Q: Which surface of the target does this binder cover? The target is a CBS domain-containing protein from Acetobacteraceae, and the design is a 75-residue minibinder.

Target sequence: MTATVLQVLDHKGHHVFTVREDMPVGQIADAMVRHHIGAVPVTNAAGRLIGLVSERTLVTALSAHGTNFGRLAARDIMMRDVPTATLDENIMEIGRRMTERRTRHLPVIDEGAIIGLVSIGDIVKARLEEAEHVTHELSAYIRDSDHTASGPRTNHRDAVAPADPHRARPARTPGYAR

Starting binder sequence: SDDVDWDKVLKRFWKLLKRAEALDKAIKKLKKSGNPDKGLLKFLYKQRKETNKEIKELLDFIEEEEKKEEKKLKQ

Here is the predicted structure of the unmutated complex.
């Protein structure tokens, strides 16, 4: 039922652009702008994941290093200790991981290889697509069952609704920026 | 002061994912019963649609903020 990482990659694309640890930051920035990508995994000479550079990483580094920025390489600015995902995990598991690890991106690893990258936006899009299918199925179910109704219904034994979703929080722009 | 508190965004994201998952499970379980209560199904359906609206608003927010980050990189 819940989408897997594999299904997310099938929808968004499996390609992931990676950079070596010694790649100059200017080249990283150029590649990210040219290819419209928000983050790149960083690899060592053996091809192993050692870090992540995002647009935010680059902006922060430019601010911190000023004119020295152009002399830096991926290894000088990258986020280390990067959490990852696997193909068989579902979006609830990786959504929890993004939140707990405070990251907006997870490289996807299969048999030691970097095979993709998933973002918070990818997860949200996958969830929206699942919702459209559920809504359509429920509407059709209600229409079909109206032809068989023959009086008051007293079957409420299985009425186990989730906790009231708190309608007191209607659609709102997140109030996180001041 | 344009900095977004991404920890709060991630927490909202996780809250909405959990709510949607719980509603989907409840709907599926109720539909598998032999004679599901139509009033309860309509209620869960409405709650799931409201949750989906909140998720769409969150996606719009995330995309707008990431667009701002891309513009900063071009400078």

A: The binder's two helices cover a largely hydrophobic surface around target Met92, Met98, Ile120 and Val124, bordered by Arg102, Arg104 and Arg127. They follow the target's long helix toward Tyr141 and, at the other end, reach Val33. All structures and effects here are computed by structure prediction rather than measured.

Q: I'll give mutations on the binder and their contacts on the target. Leu10 touches Met98, Thr99 and Arg102, while Glu70 sits near the like-charged Glu55. Does Leu10→Glu + Glu70→Asp enhance binding?

A: No, predicted binding drops sharply, so the starting design remains the reference, our best so far. No reliable pose emerges. A carboxylate probably suits leucine's nonpolar site poorly, though the two mutations cannot be separated.

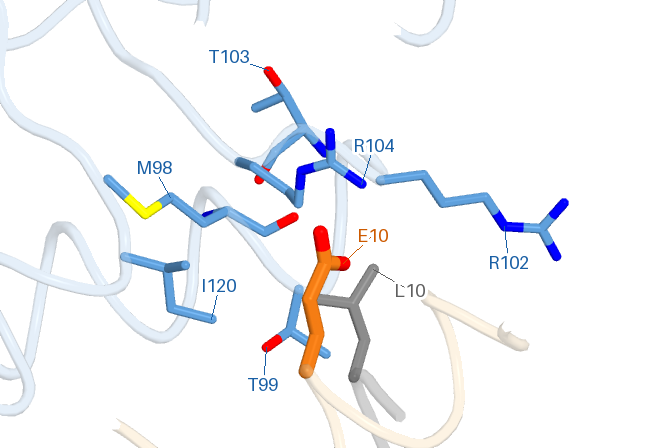
Leu10→Glu beside Met98, Thr99 and Arg102, with the old side chain gray, the new one orange and target residues blue. Each close-up shows one of several predicted models, with close polar atoms joined by dashes; the description keeps to bonds found in a majority of the models.

Q: Leu17 rests against Met92, Ile123 and Arg127, and Pro36 against Tyr141. What is the expected outcome of Leu17→Ile + Pro36→Asp?

A: Binding is likely much impaired relative to the reference. The binder shifts, Ile17 lacks the contact with target Ile123, and Asp36 finds no steady partner. Isoleucine's branching may fit poorly, or the loop may need proline's rigidity.

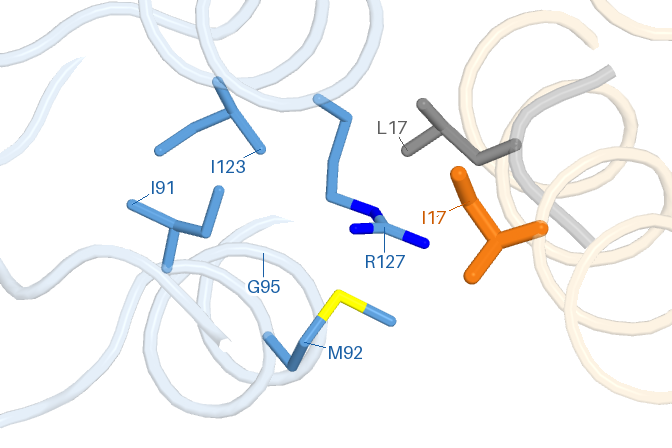
Leu17→Ile with target Met92, Ile123 and Arg127.

Q: Leu10 lies against Met98, Thr99 and Arg102, and Ala20's backbone hydrogen-bonds to Arg127. Would Leu10→Phe + Ala20→Ser lose grip on the target?

A: No, its predicted grip tightens, and this variant becomes the reference. In a shifted pose, Phe10 also reaches target Thr103, Arg104 and Ile120, while Ser20 touches and hydrogen-bonds to Arg127. The ring plausibly fills its site better, but either mutation could supply the gain.

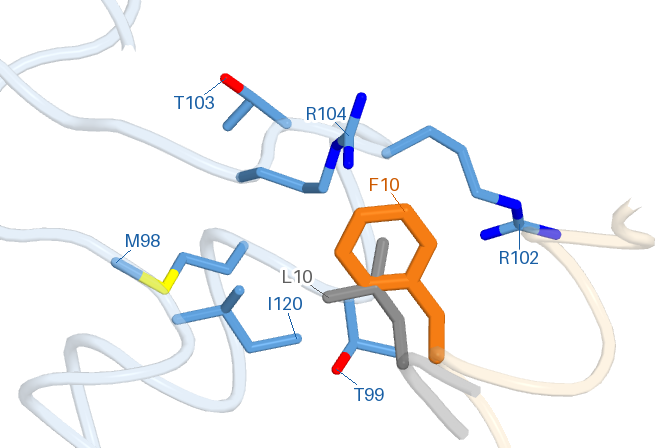
Leu10→Phe with target Met98, Thr99, Arg102, Thr103, Arg104 and Ile120.

Q: Trp6 leans on Arg104, and Glu69 forms salt bridges with Arg56 and Arg104. How would Trp6→Tyr + Glu69→Thr change engagement?

A: It greatly weakens modelled engagement, leaving the binder's placement uncertain. Threonine cannot form those salt bridges and tyrosine offers a smaller ring, so target Arg104 may lose support from both helices.

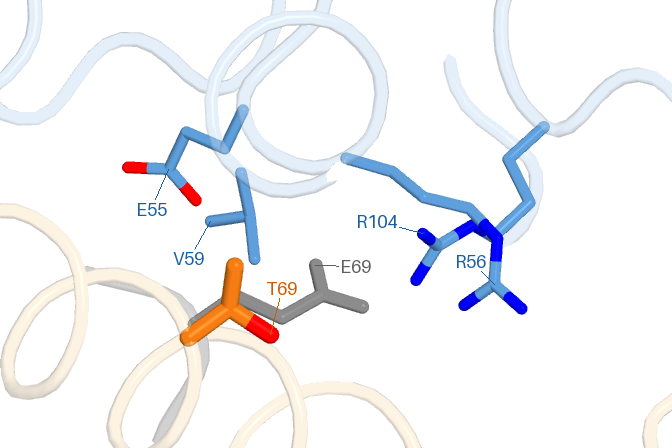
Glu69→Thr, laid onto the reference pose, near target Glu55, Arg56 and Arg104.

Q: Leu59 contacts Gly121, Val124 and Lys125, and Glu69 has those same salt bridges. Does Leu59→Arg + Glu69→Asp enhance binding?

A: No, it reduces predicted binding. Arg59 keeps only target Val124, Asp69 scarcely reaches the arginines, and binder Glu63 loses its salt bridge to Lys125. A positive charge near that lysine and a shorter acid could both contribute.

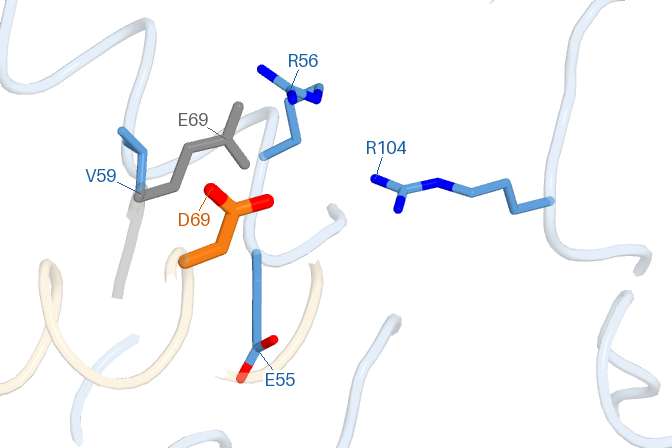
Glu69→Asp with target Glu55, Arg56, Val59 and Arg104.

Q: Leu17 sits among Met92, Ile123 and Arg127, while Tyr45 touches Thr135 and Leu138 and hydrogen-bonds to Ser139's backbone. What should we expect from Leu17→Arg + Tyr45→Lys?

A: Binding is likely far poorer than the reference's, with no dependable pose predicted. Both mutations put charge where nonpolar surfaces meet, and Arg17 may also repel target Arg127.

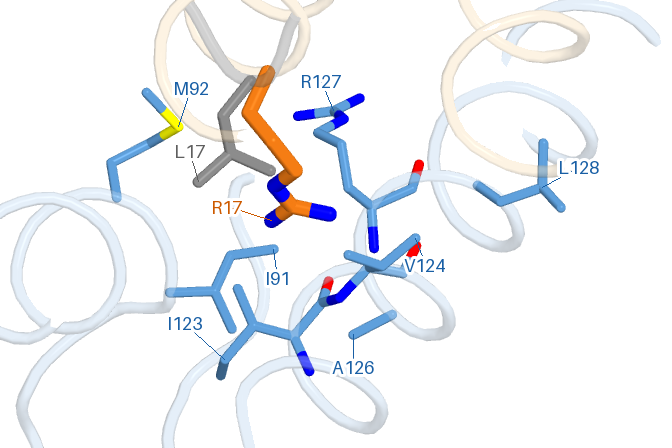
Leu17→Arg, laid onto the reference pose, near target Met92, Ile123 and Arg127.

Q: Phe13 nestles against Gly95, Met98, Ile120, Ile123 and Val124, whereas binder Leu58 only grazes Val124. Would Phe13→Tyr + Leu58→Met lose grip?

A: Yes, its computed grip loosens considerably. Tyr13 hydrogen-bonds to the backbone of target Gly95 but loses Met98 and Ile123, and Met58 makes no lasting contact. The hydroxyl may displace the ring from a snug hydrophobic site, costing more than the bond returns.

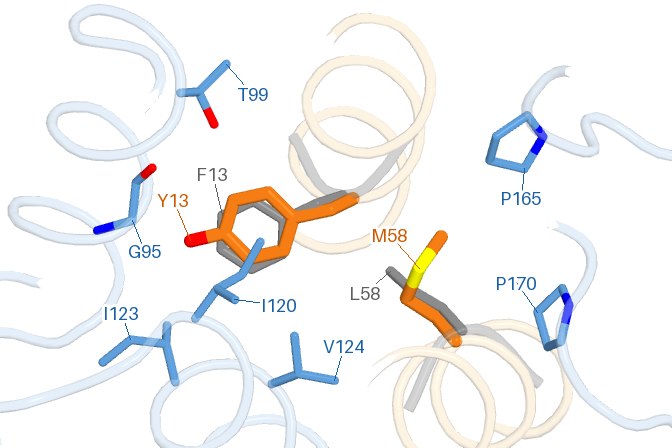
Phe13→Tyr + Leu58→Met, with the old binder laid onto the new pose, near target Gly95, Ile120, Ile123 and Val124.

Q: Phe10 fills the site around Met98 and Ile120, and Leu73 touches target Ala29, Val33 and Leu58. How would Phe10→Gly + Leu73→Lys change engagement?

A: Predicted engagement weakens severely, and no convincing arrangement appears. Glycine removes the ring and tends to destabilize helices, while lysine brings charge to a nonpolar patch. Either might be enough.

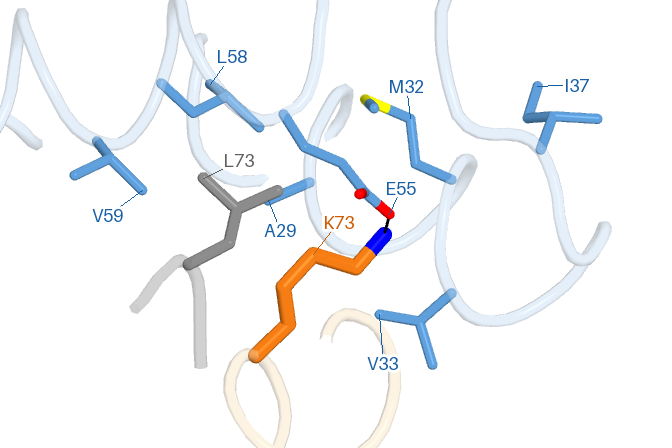
Leu73→Lys with target Ala29, Val33 and Leu58.

Q: Phe10 also touches Thr99 and Arg102 through Arg104, and Asn52 touches Leu128. Does Phe10→Trp + Asn52→Arg enhance binding?

A: No, modelled binding falls steeply. Trp10 settles toward target Gly95 and Ile123, while binder Phe13 loses Gly95 and Ile120. Arg52 meets target Ala131 and hydrogen-bonds to Thr135. The larger ring seems to crowd its neighbor out, though the arginine may share responsibility.

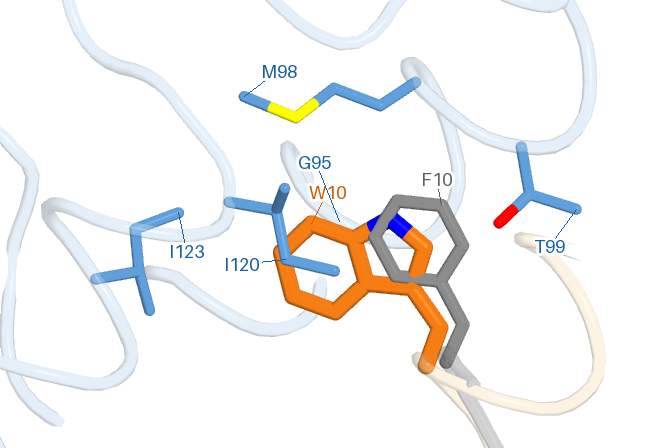
Phe10→Trp, with the old binder laid onto the new pose, near target Gly95, Met98, Ile120 and Ile123.

Q: Asp2 has no steady partner, and Leu59 lies on Gly121, Val124 and Lys125. What is expected of Asp2→Glu + Leu59→Phe?

A: Binding is likely impaired relative to the reference. Glu2 remains free, Phe59 lacks the contact with target Lys125, and binder Glu63 loses its salt bridge to that lysine. Leucine's shape may matter here as well as its hydrophobicity.

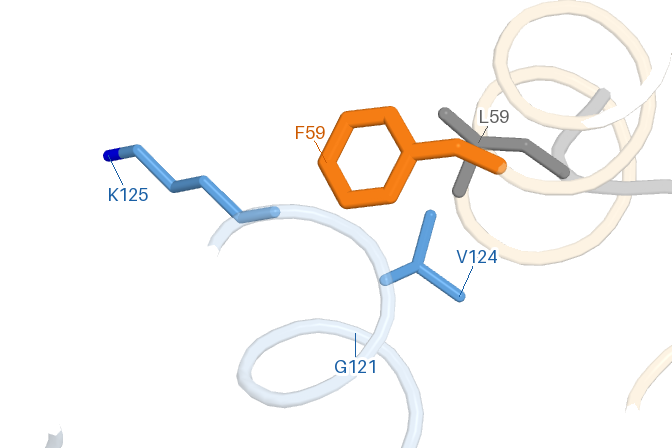
Leu59→Phe with target Gly121, Val124 and Lys125.

Q: Phe13 occupies the hydrophobic site by Ile120 and Ile123, and Asp24 forms a salt bridge with Arg127. Would Phe13→Lys + Asp24→Glu lose grip?

A: Yes, its predicted grip loosens drastically, and the binder cannot be placed with confidence. Burying lysine's charge is the likelier cause, although the longer acid is not tested alone.

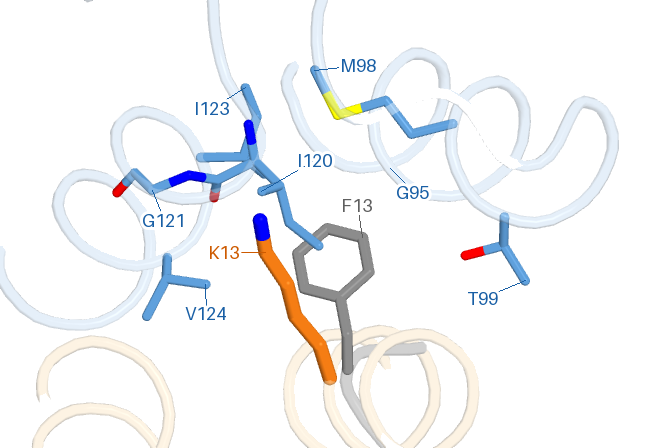
Phe13→Lys, laid onto the reference pose, near target Met98, Ile120, Ile123 and Val124.

Q: Lys31 lies along Leu138 and Tyr141, and Ile62 touches Ile120. How would Lys31→Arg + Ile62→Glu change engagement?

A: It weakens computed engagement substantially. Arg31 only brushes target Glu137. Glu62 gains a salt bridge to target Arg104 and still touches Ile120, but that pairing may not repay placing charge against a nonpolar side chain and losing packing at position 31.

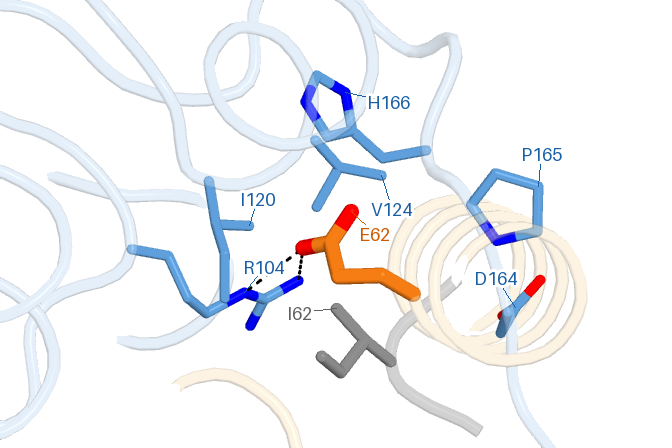
Ile62→Glu with target Arg104, Ile120 and Val124.

Q: Trp6 rests on Arg104, while Ala26 has no regular contact. Does Trp6→Tyr + Ala26→His enhance binding?

A: No, predicted binding is much reduced. Tyr6 keeps target Arg104, adds a hydrogen bond to it and reaches Arg56, while His26 stays unengaged. The pose shifts, but these contacts do not explain the loss.

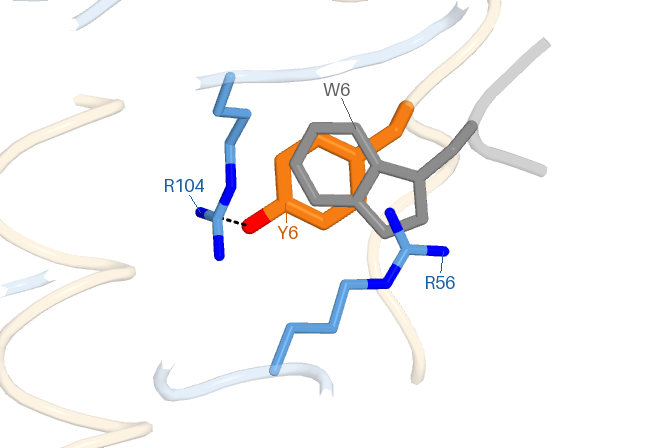
Trp6→Tyr with target Arg56 and Arg104.

Q: With Trp6 on Arg104 and Leu59 on Gly121, Val124 and Lys125, what is the outlook for Trp6→Arg + Leu59→Tyr?

A: Expected binding is far below the reference's, with no trustworthy pose. Arg6 may repel target Arg104, and tyrosine may be too bulky for leucine's place.

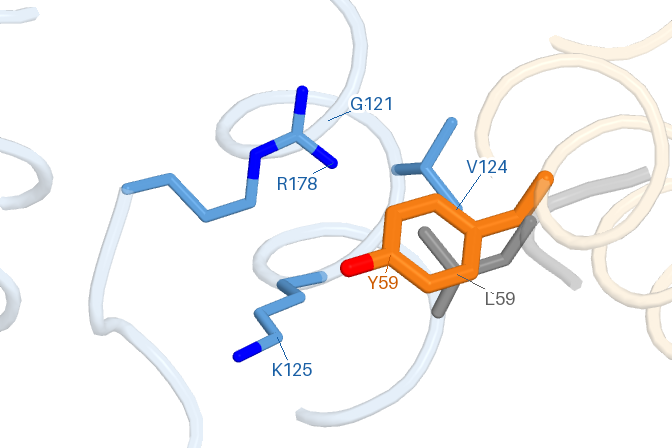
Leu59→Tyr with target Gly121, Val124 and Lys125.

Q: Lys11 has no stable contact, and Glu66 only skims Glu55 and Arg104. Would Lys11→Asp + Glu66→Phe lose grip?

A: No, its modelled grip tightens, making this variant the reference. Asp11 forms a salt bridge with target Arg102, and Phe66 lies against Arg104. As the pose shifts, binder Asp24 and Ile27 reach target Val134. Acids and aromatic rings both suit arginine, so either mutation may help.

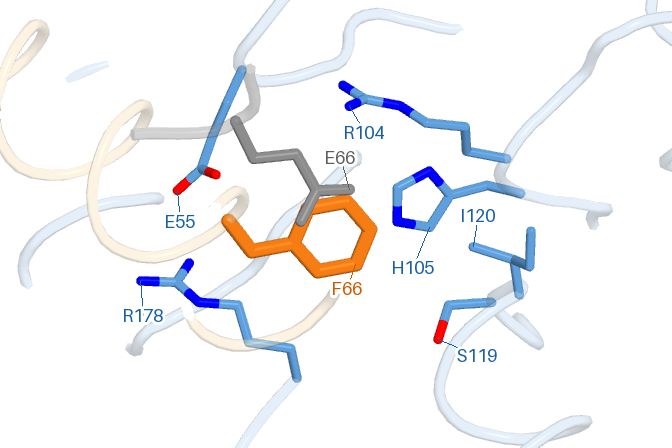
Glu66→Phe with target Glu55, Arg104, His105 and Ile120.

Q: Asp24 now pairs with Arg127 and touches Val134, while Lys42 hardly reaches Ile142, Asp146 and Pro152. How would Asp24→Asn + Lys42→Arg change engagement?

A: It greatly weakens predicted engagement, and no clear pose remains. Both changes look mild, but neutral asparagine cannot keep the salt bridge to target Arg127, which seems the likelier explanation.

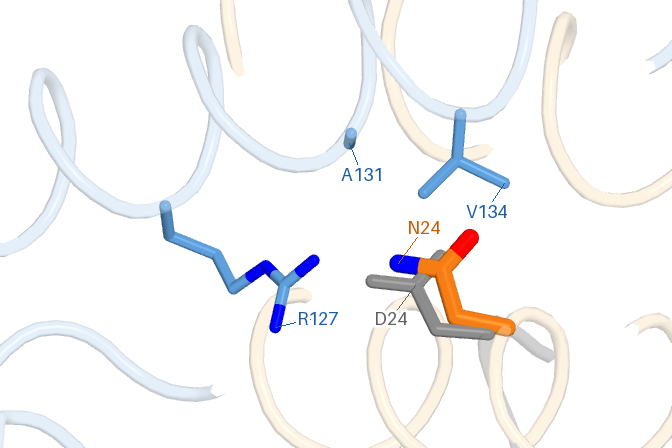
Asp24→Asn, laid onto the reference pose, near target Arg127, Ala131 and Val134.

Q: Tyr45 covers Thr135, Leu138, Ser139 and Ile142. Glu70 touches Val33, hydrogen-bonds to His36 and sits near Glu55. Does Tyr45→Met + Glu70→Tyr enhance binding?

A: No, predicted binding is essentially unaltered, so the reference stays. Met45 keeps the same partners, and Tyr70 rests on target Val33 and His36 without the hydrogen bond. Both positions may tolerate these swaps, or their effects may cancel.

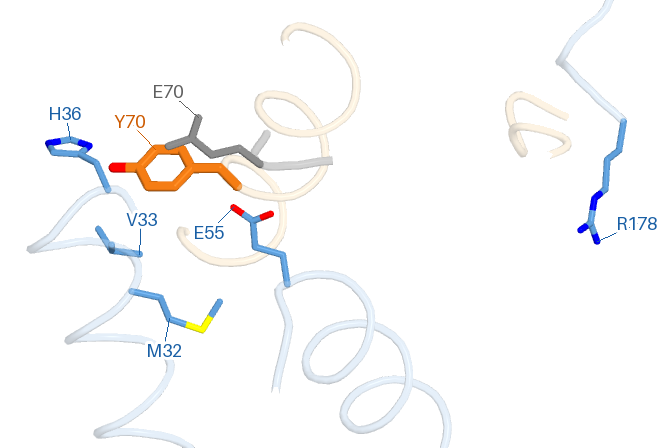
Glu70→Tyr with target Val33, His36 and Glu55.

Q: Lys38 just grazes Ser145, and Tyr45 covers that stretch from Thr135 to Ile142. What is expected of Lys38→Met + Tyr45→Leu?

A: Binding is likely heavily impaired relative to the reference, and the predicted placement is unreliable. Leucine may lack the reach of tyrosine or methionine, though an effect of Met38 cannot be excluded.

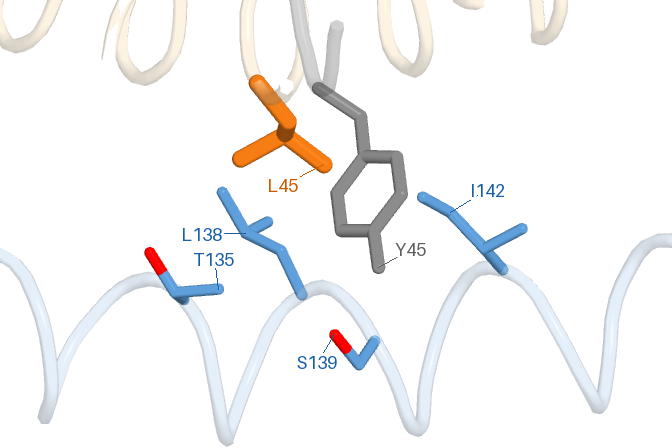
Tyr45→Leu with target Thr135, Leu138, Ser139 and Ile142.

Q: Which design comes out best overall?

A: The one carrying Leu10→Phe + Lys11→Asp + Ala20→Ser + Glu66→Phe. It is predicted to bind far better than the start, with a confidently modelled interface.

Final binder sequence: SDDVDWDKVFDRFWKLLKRSEALDKAIKKLKKSGNPDKGLLKFLYKQRKETNKEIKELLDFIEEEFKKEEKKLKQ

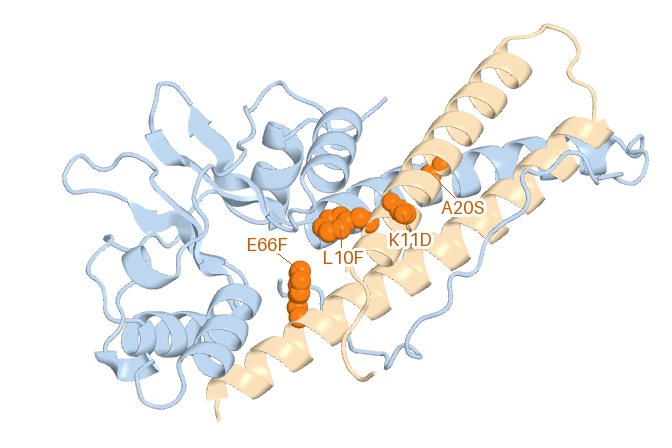
The final complex, with the target pale blue, the binder pale orange and side chains that differ from the start as orange spheres.

Q: What does this target want from a binder?

A: The predictions favor a hydrophobic center, with binder Phe10, Phe13, Trp14 and Leu17 covering the surface around target Met92, Met98 and Ile120. From the second helix, Leu59 and Ile62 adjoin that patch, Leu73 meets target Val33, and tyrosine or perhaps methionine at position 45 reaches target Leu138.

Around that center, they favor partners for the target's arginines: Asp7 and Asp11 for Arg102; Trp6, Phe66 and Glu69 for Arg104; and Ser20 and Asp24 for Arg127.

They disfavor charge at binder positions 10, 13, 17, 59, 62 and 73, rings larger than phenylalanine at 10 or 13, aromatics at 59, and replacing Trp6, Asp24 or Glu69, even with similar residues. Because the mutations come in pairs, each single-position preference remains an inference.